User: What is the target, and where does the binder sit on it? My starting design is a 66-residue minibinder.

Target sequence: DKPVWADEAANGEHQDAWKHLQKLVEENYDLIKATYKNDPVWGNDFTCVGTAAQNLNEDEKNVEAWFMFMNNADTVYQHTFEKATPDKMYGYNKENAITYQTEDGQVLTDVLAFSDDNCYVIYALGPDGSGAGYELWATDYTDVPASCLEKFNEYAAGLPVRDVYTSDCLPE

Starting binder: MSNIDVSKVEINEKGEVVIPLSSVKNKRDLMDYIRENPGLKTAFIALEENEDGKMDIVLIPPEAQQ

Modelled complex:
């Protein structure tokens, strides 16, 4: 089953994975809301997730993504570097997804459901390729653009939603 | 290249890297700093209050993790 937003003719303008990865090299993003609690990399009940990227490689079409996150009771963050490569999902002609490779050999794919200038919505796939849930990301957790919030709410309708990055997290 | 002013970075008795929070303008500065300092690749990142009541970011490398 493919999501209703996975319609390249209708939505492809907001789903350009390579352009998205280039933006990650320019801006850092915080995970504002999510519809799931357990991630193979970030762990259980993850909070305070942030991301940035560096080392854009035009010839090989990849970047080095960085994530910081918490998943314990303390104020201690963990972080990872992962190679991010654009990918195609749902029969698209253009790349609409990002495949991450971790240092320990995990391969995880996130599908770009919607993107705008300072925010985006991800449909995260689990290790078996089934959907784990939705993610809302923005450059400023105190000022989330309405476009992405509206799309997130639409696509995640009926799923449990929790706040991930809040004022309890690293202030910047 | 990290924008963190290295003259304000200290290494404590435990071997932890101590950076005043005021010296870190965004999370990208931390990413860049860690990338430039490979011994910190698996460090924990803590936010701690110092004796003056100001906040520090403390990078805790594997050898300092107990």
């Amino acid at each position: 089953d493919k999501p209703v937003w996975a319609d390249e003719a209708a939505n492809g303008e907001h789903q350009d994975a390579w352009k998205h990865l280039q933006k990650l090299v320019e801006e850092n993003y915080d995970l504002i809301k999510a519809t799931y609690k357990n991630d193979p990399v970030w762990g259980n009940d993850f909070t305070c997730v942030g991301t940035a990227a560096q080392n854009l490689n035009e010839d090989e079409k990849n970047v080095e993504a960085w994530f910081m996150f918490m998943n314990n009771a303390d104020t201690v963050y963990q972080h990872t570097f992962e190679k991010a490569t654009p990918d195609k999902m749902y029969g698209y002609n253009k790349e609409n997804a990002i495949t991450y490779q971790t240092e320990d050999g995990q391969v995880l794919t996130d599908v770009l459901a919607f993107s705008d200038d300072n925010c985006y919505v991800i449909y995260a796939l689990g290790p078996d390729g089934s959907g784990a849930g939705y993610e809302l990301w923005a450059t400023d957790y105190t000022d989330v653009p309405a476009s992405c919030l509206e799309k997130f709410n639409e696509y995640a309708a009926g799923l449990p939603v929790r706040d991930v990055y809040t004022s309890d997290c690293l202030p910047e | 290249m990290s924008n963190i002013d290295v003259s304000k970075v200290e290494i404590n008795e435990k071997g932890e890297v101590v950076i005043p929070l005021s010296s870190v303008k965004n999370k990208r500065d931390l990413m860049d700093y860690i990338r430039e300092n490979p011994g910190l690749k698996t460090a924990f990142i803590a936010l701690e209050e110092n004796e003056d009541g100001k906040m520090d970011i403390v990078l805790i490398p594997p050898e300092a993790q107990q």

Model: The target is female-specific histamine-binding protein 1 from the tick Rhipicephalus appendiculatus. The site spans strands carrying A52, Q54, W66, M68 and Y77 to F81, with the stretch from L24 to D30 and the C-terminal tail alongside. The binder meets it mainly through its first helix, a loop and its third strand. All complexes here are modelled, and the outcomes drawn from them are predictions, not measurements. Each trial is compared with the template, the best design up to that point.

User: What does M31K+A46R do in the first trial?

Model: The pair is predicted to weaken binding greatly. On the binder's helix, M31 nestles among target A52, A53, Q54, W66 and F81. Lysine hydrogen-bonds to Q54 but loses A53 and brings a charge into largely nonpolar surroundings. Binder position 46 only grazes the target with either residue. Burying the lysine is the likelier cost, though the replacements are not tested separately.

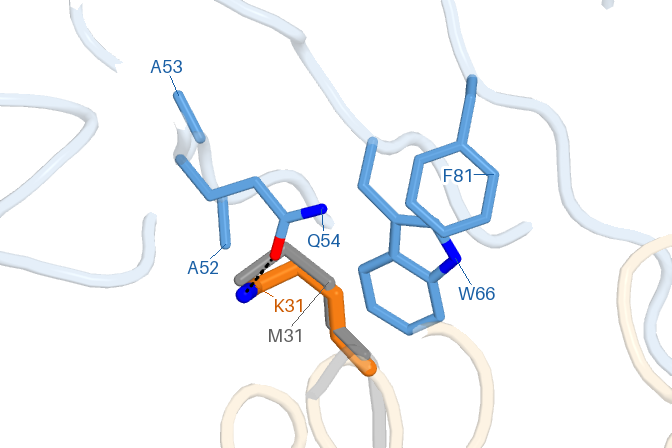
M31K beside target A52, A53, Q54, W66 and F81, with the old side chain gray, the new one orange and target residues blue. In every panel, a dashed line is a polar contact in that particular model; the discussion ignores those that don't recur across predictions.

User: How about N26K+F44L?

Model: This is predicted to strengthen binding slightly, and it becomes the template. Binder loop position 26 skims the target before and after. On the third strand, F44 lies against target V76 and Q78, whereas the smaller leucine keeps only V76. Binder K41 also gains contact with target F81, but nothing clearly explains the improvement or assigns it to either replacement.

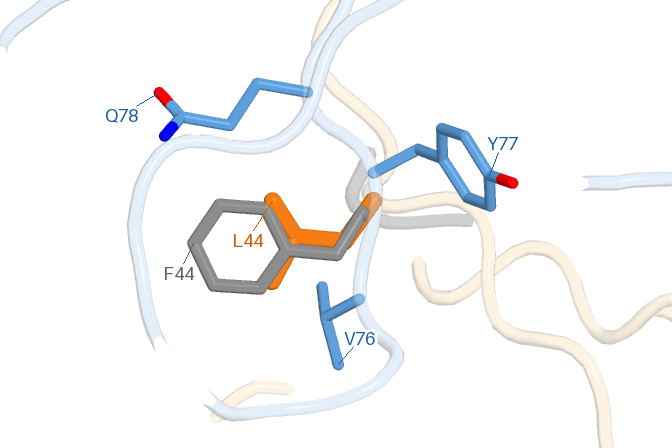
F44L with target V76, Y77 and Q78.

User: What happens with K41I?

Model: Binding is predicted to weaken, so the lysine stays. Isoleucine preserves this loop position's backbone hydrogen bond to target H79, but gives up the salt bridge to E103 and the contact with F81. A short, branched side chain may lack the reach that is useful here.

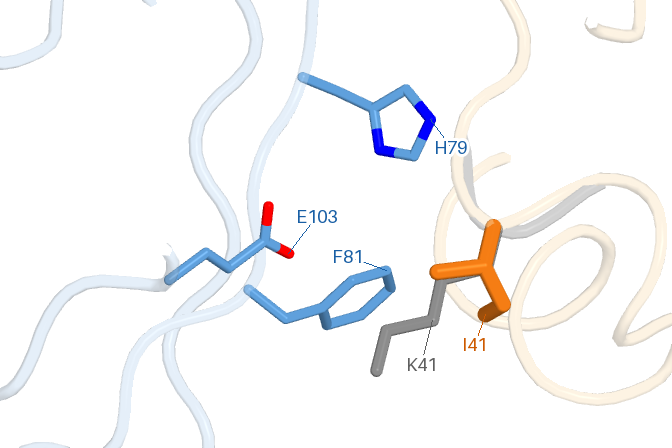
K41I with target H79, F81 and E103.

User: And R35T?

Model: It is predicted to strengthen binding and joins the template. The arginine stretches from the binder's helix across target Q54, E64 and F81, forming a salt bridge with E64. Threonine touches only Q54 and hydrogen-bonds to it. A compact polar group may cost less to hold in place than a long, flexible one.

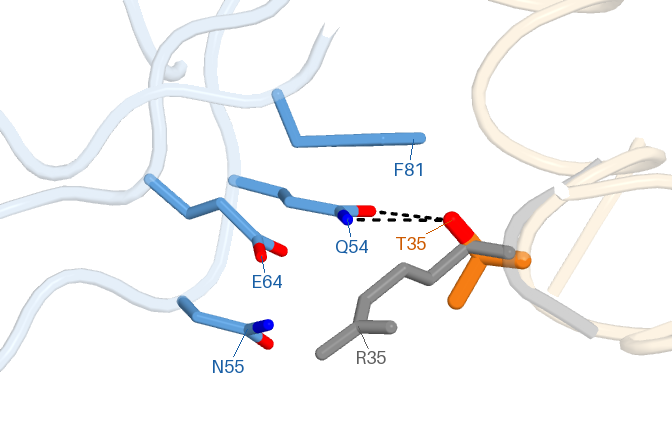
R35T with target Q54, N55, E64 and F81.

User: What does S23R do?

Model: Predicted binding is about the same, and the template keeps serine. Neither residue makes lasting contact with the target from this binder loop, which probably explains the indifference.

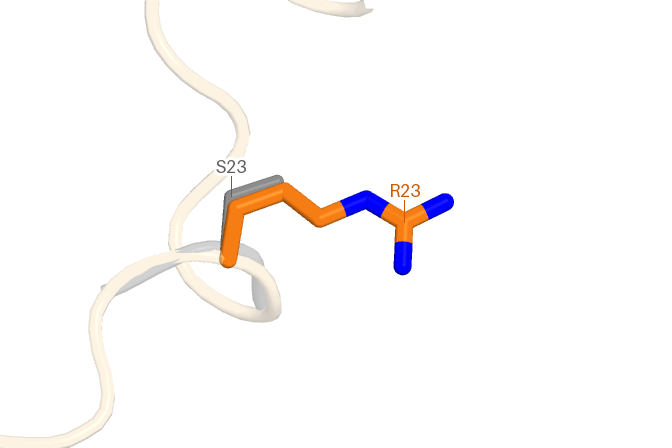
S23R, with no target residue near enough to draw.

User: How does K41L+L44E fare?

Model: It leaves predicted binding essentially unchanged and is not carried forward. Leucine retains the backbone bond to target H79 and the contact with F81. In this template binder K41 already lacks its salt bridge, so it may have less to lose than in the K41I trial. Glutamate stays against target V76 and adds a hydrogen bond to Q78, with no net benefit for the pair.

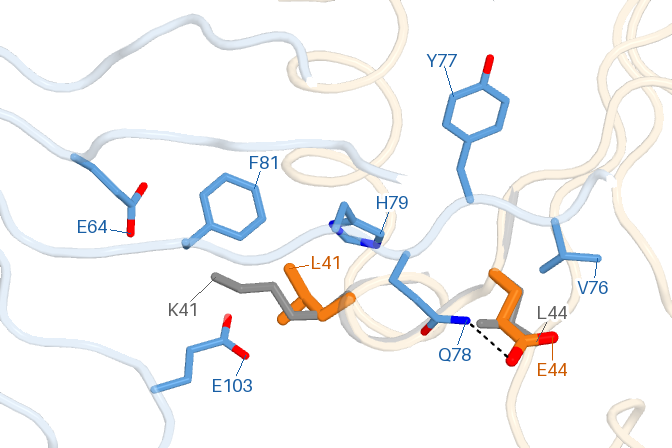
K41L+L44E with target E64, V76, Y77, Q78, H79, F81 and E103.

User: What about I45F?

Model: Little change in binding is predicted, so isoleucine remains. Binder I45 pairs with target Y77 through a backbone-to-backbone hydrogen bond and rests against H79. Phenylalanine keeps both interactions and adds packing against M68 and Y77. There seems to be room for a ring, but no reward for it.

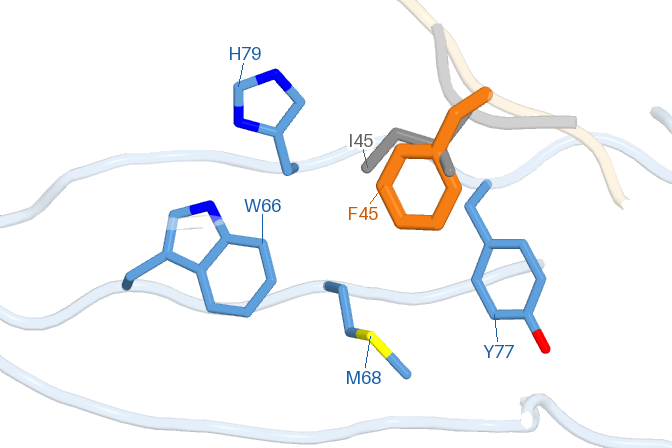
I45F with target W66, M68, Y77 and H79.

User: What comes of T42G?

Model: This replacement is predicted to strengthen binding slightly, and the template takes it up. Threonine only brushes target H79, while glycine makes a backbone hydrogen bond to it, and binder K41 loses its own. Glycine's flexibility may let the loop settle more comfortably. Binder R28 also gains contact with target A52.

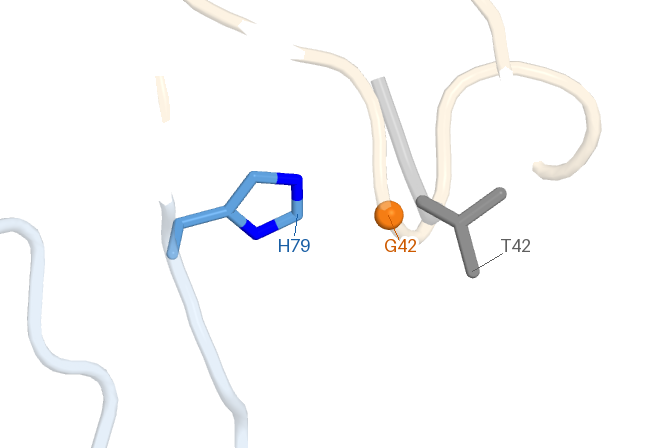
T42G with target H79.

User: And L30V+I34L?

Model: Together they are predicted to weaken binding, and neither is kept. On the binder's helix, L30 leans on target W66, which the shorter valine no longer steadily reaches. Binder I34 touches H79 and F81, but leucine holds only H79. Thinner coverage of the aromatic residues plausibly outweighs the contacts gained elsewhere, though each replacement's share is unknown.

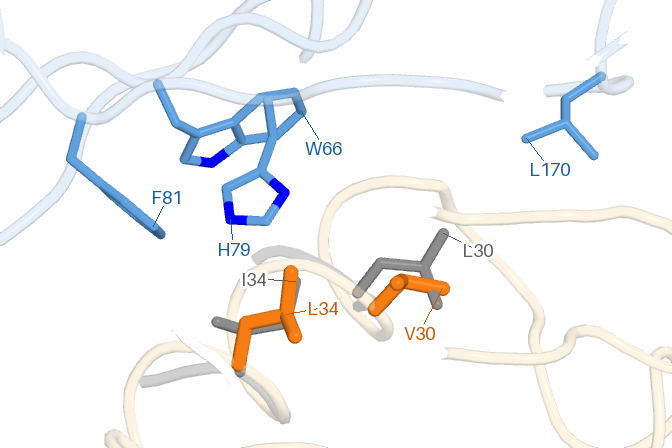
L30V+I34L with target W66, H79, F81 and L170.

User: What is the effect of D32N?

Model: Binding is predicted to hold roughly level, so the template stands. Both side chains merely graze target Q54, suggesting that charge matters little at this helix position. Contacts shift elsewhere, including a restored salt bridge from binder K41 to target E103, without an overall gain.

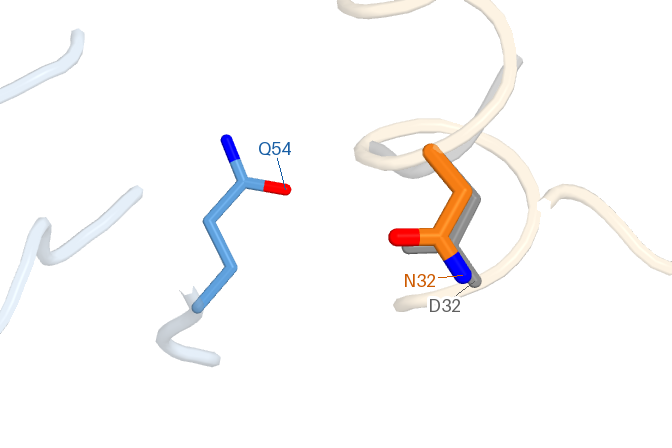
D32N with target Q54.

User: How does I45E turn out?

Model: It is predicted to weaken binding sharply and is set aside. Isoleucine supplies backbone pairing with target Y77 and packing against H79. With glutamate, the binder cannot be placed reliably, so its new contacts are unknown. Since phenylalanine is tolerated, a reasonable inference is that this position needs a nonpolar side chain.

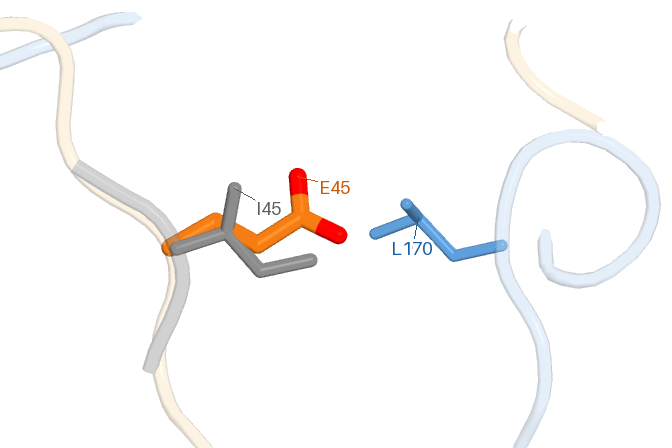
I45E with target L170, the template overlaid on the variant's pose.

User: What about M31F?

Model: Predicted binding weakens greatly, and methionine stays. The ring keeps target A52 and W66 but trades A53, Q54 and F81 for N28 and M68. Binder L30 also loses W66, and binder K27 loses a salt bridge to target E172. Taken with the trial containing M31K, this suggests a spot suited to a side chain both nonpolar and flexible.

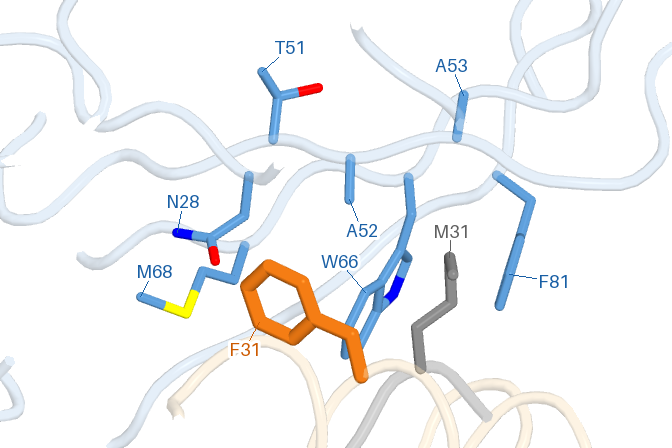
M31F with target N28, T51, A52, A53, W66, M68 and F81.

User: What does I34Y+T35N do?

Model: The combination is predicted to weaken binding by a wide margin and is dropped. Tyrosine keeps target H79 and F81 and adds W66, while asparagine retains the hydrogen bond to Q54 but loses the packing against it. Further along the helix, binder K27 loses its packing against Y165 and its E172 salt bridge, and binder R28 loses its bond to the E27 backbone. The bulky tyrosine may nudge the helix, but either replacement could be responsible.

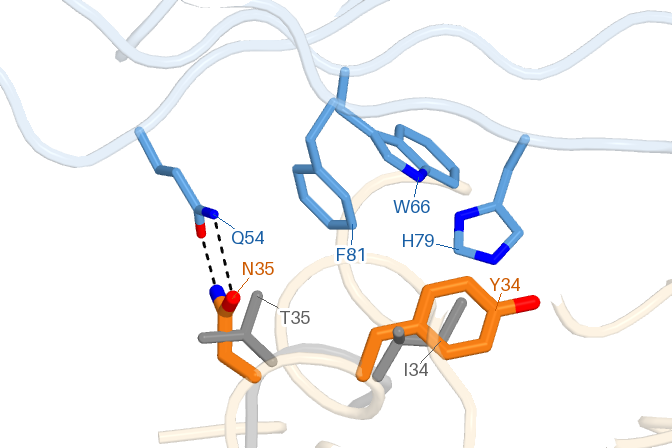
I34Y+T35N with target Q54, W66, H79 and F81.

User: And K27F?

Model: This is predicted to weaken binding, so the template keeps lysine. Binder K27 forms salt bridges with target D30 and E172, hydrogen-bonds to Y165 and lies along M68 and L170. Phenylalanine spreads onto G50, W66 and Y77 and gains a backbone bond to N28, but forfeits the salt bridges and the Y165 hydrogen bond. Broader packing apparently cannot make up for matching the acidic residues.

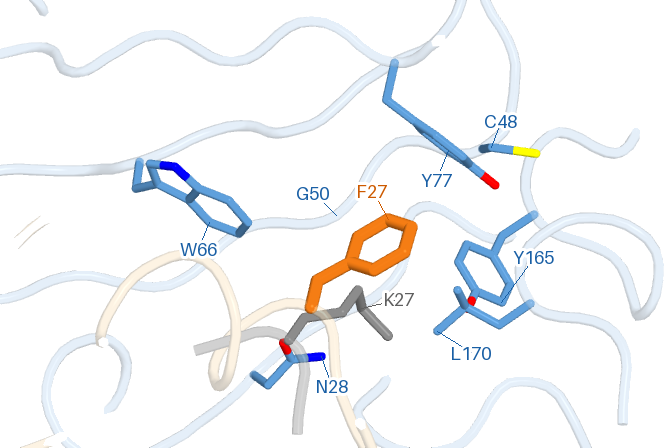
K27F with target N28, C48, G50, W66, Y77, Y165 and L170.

User: Which design is best overall?

Model: The one carrying N26K+R35T+T42G+F44L. Together these replacements are predicted to strengthen binding greatly over the start, and the interface is modelled with confidence.

Final binder: MSNIDVSKVEINEKGEVVIPLSSVKKKRDLMDYITENPGLKGALIALEENEDGKMDIVLIPPEAQQ

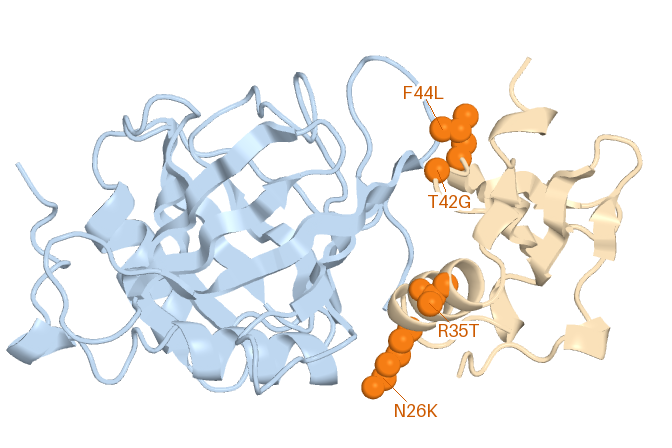
The whole final complex, with the target pale blue, the binder pale orange and side chains that differ from the start as orange spheres.

User: So what does this target want from a binder?

Model: On the binder's helix, the predictions favor a positive K27 paired with target D30 and E172, a flexible nonpolar M31, and L30 and I34 covering target W66, H79 and F81. Small, polar threonine is preferred to arginine at 35, beside target Q54. Binder R28 hydrogen-bonds to the target's backbone, though no trial varies it.

Beyond the helix, they favor backbone bonds from binder G42 and A43 to target H79, and a nonpolar residue at 45 pairing with target Y77. Binder L21, L47 and I57, also unvaried, give nonpolar contact with the target's tail. Positions 23, 32 and 44 appear more tolerant.

The predictions argue against charge at binder position 45 and probably 31, phenylalanine at 27 or 31, isoleucine at 41, and the pairs L30V+I34L and I34Y+T35N.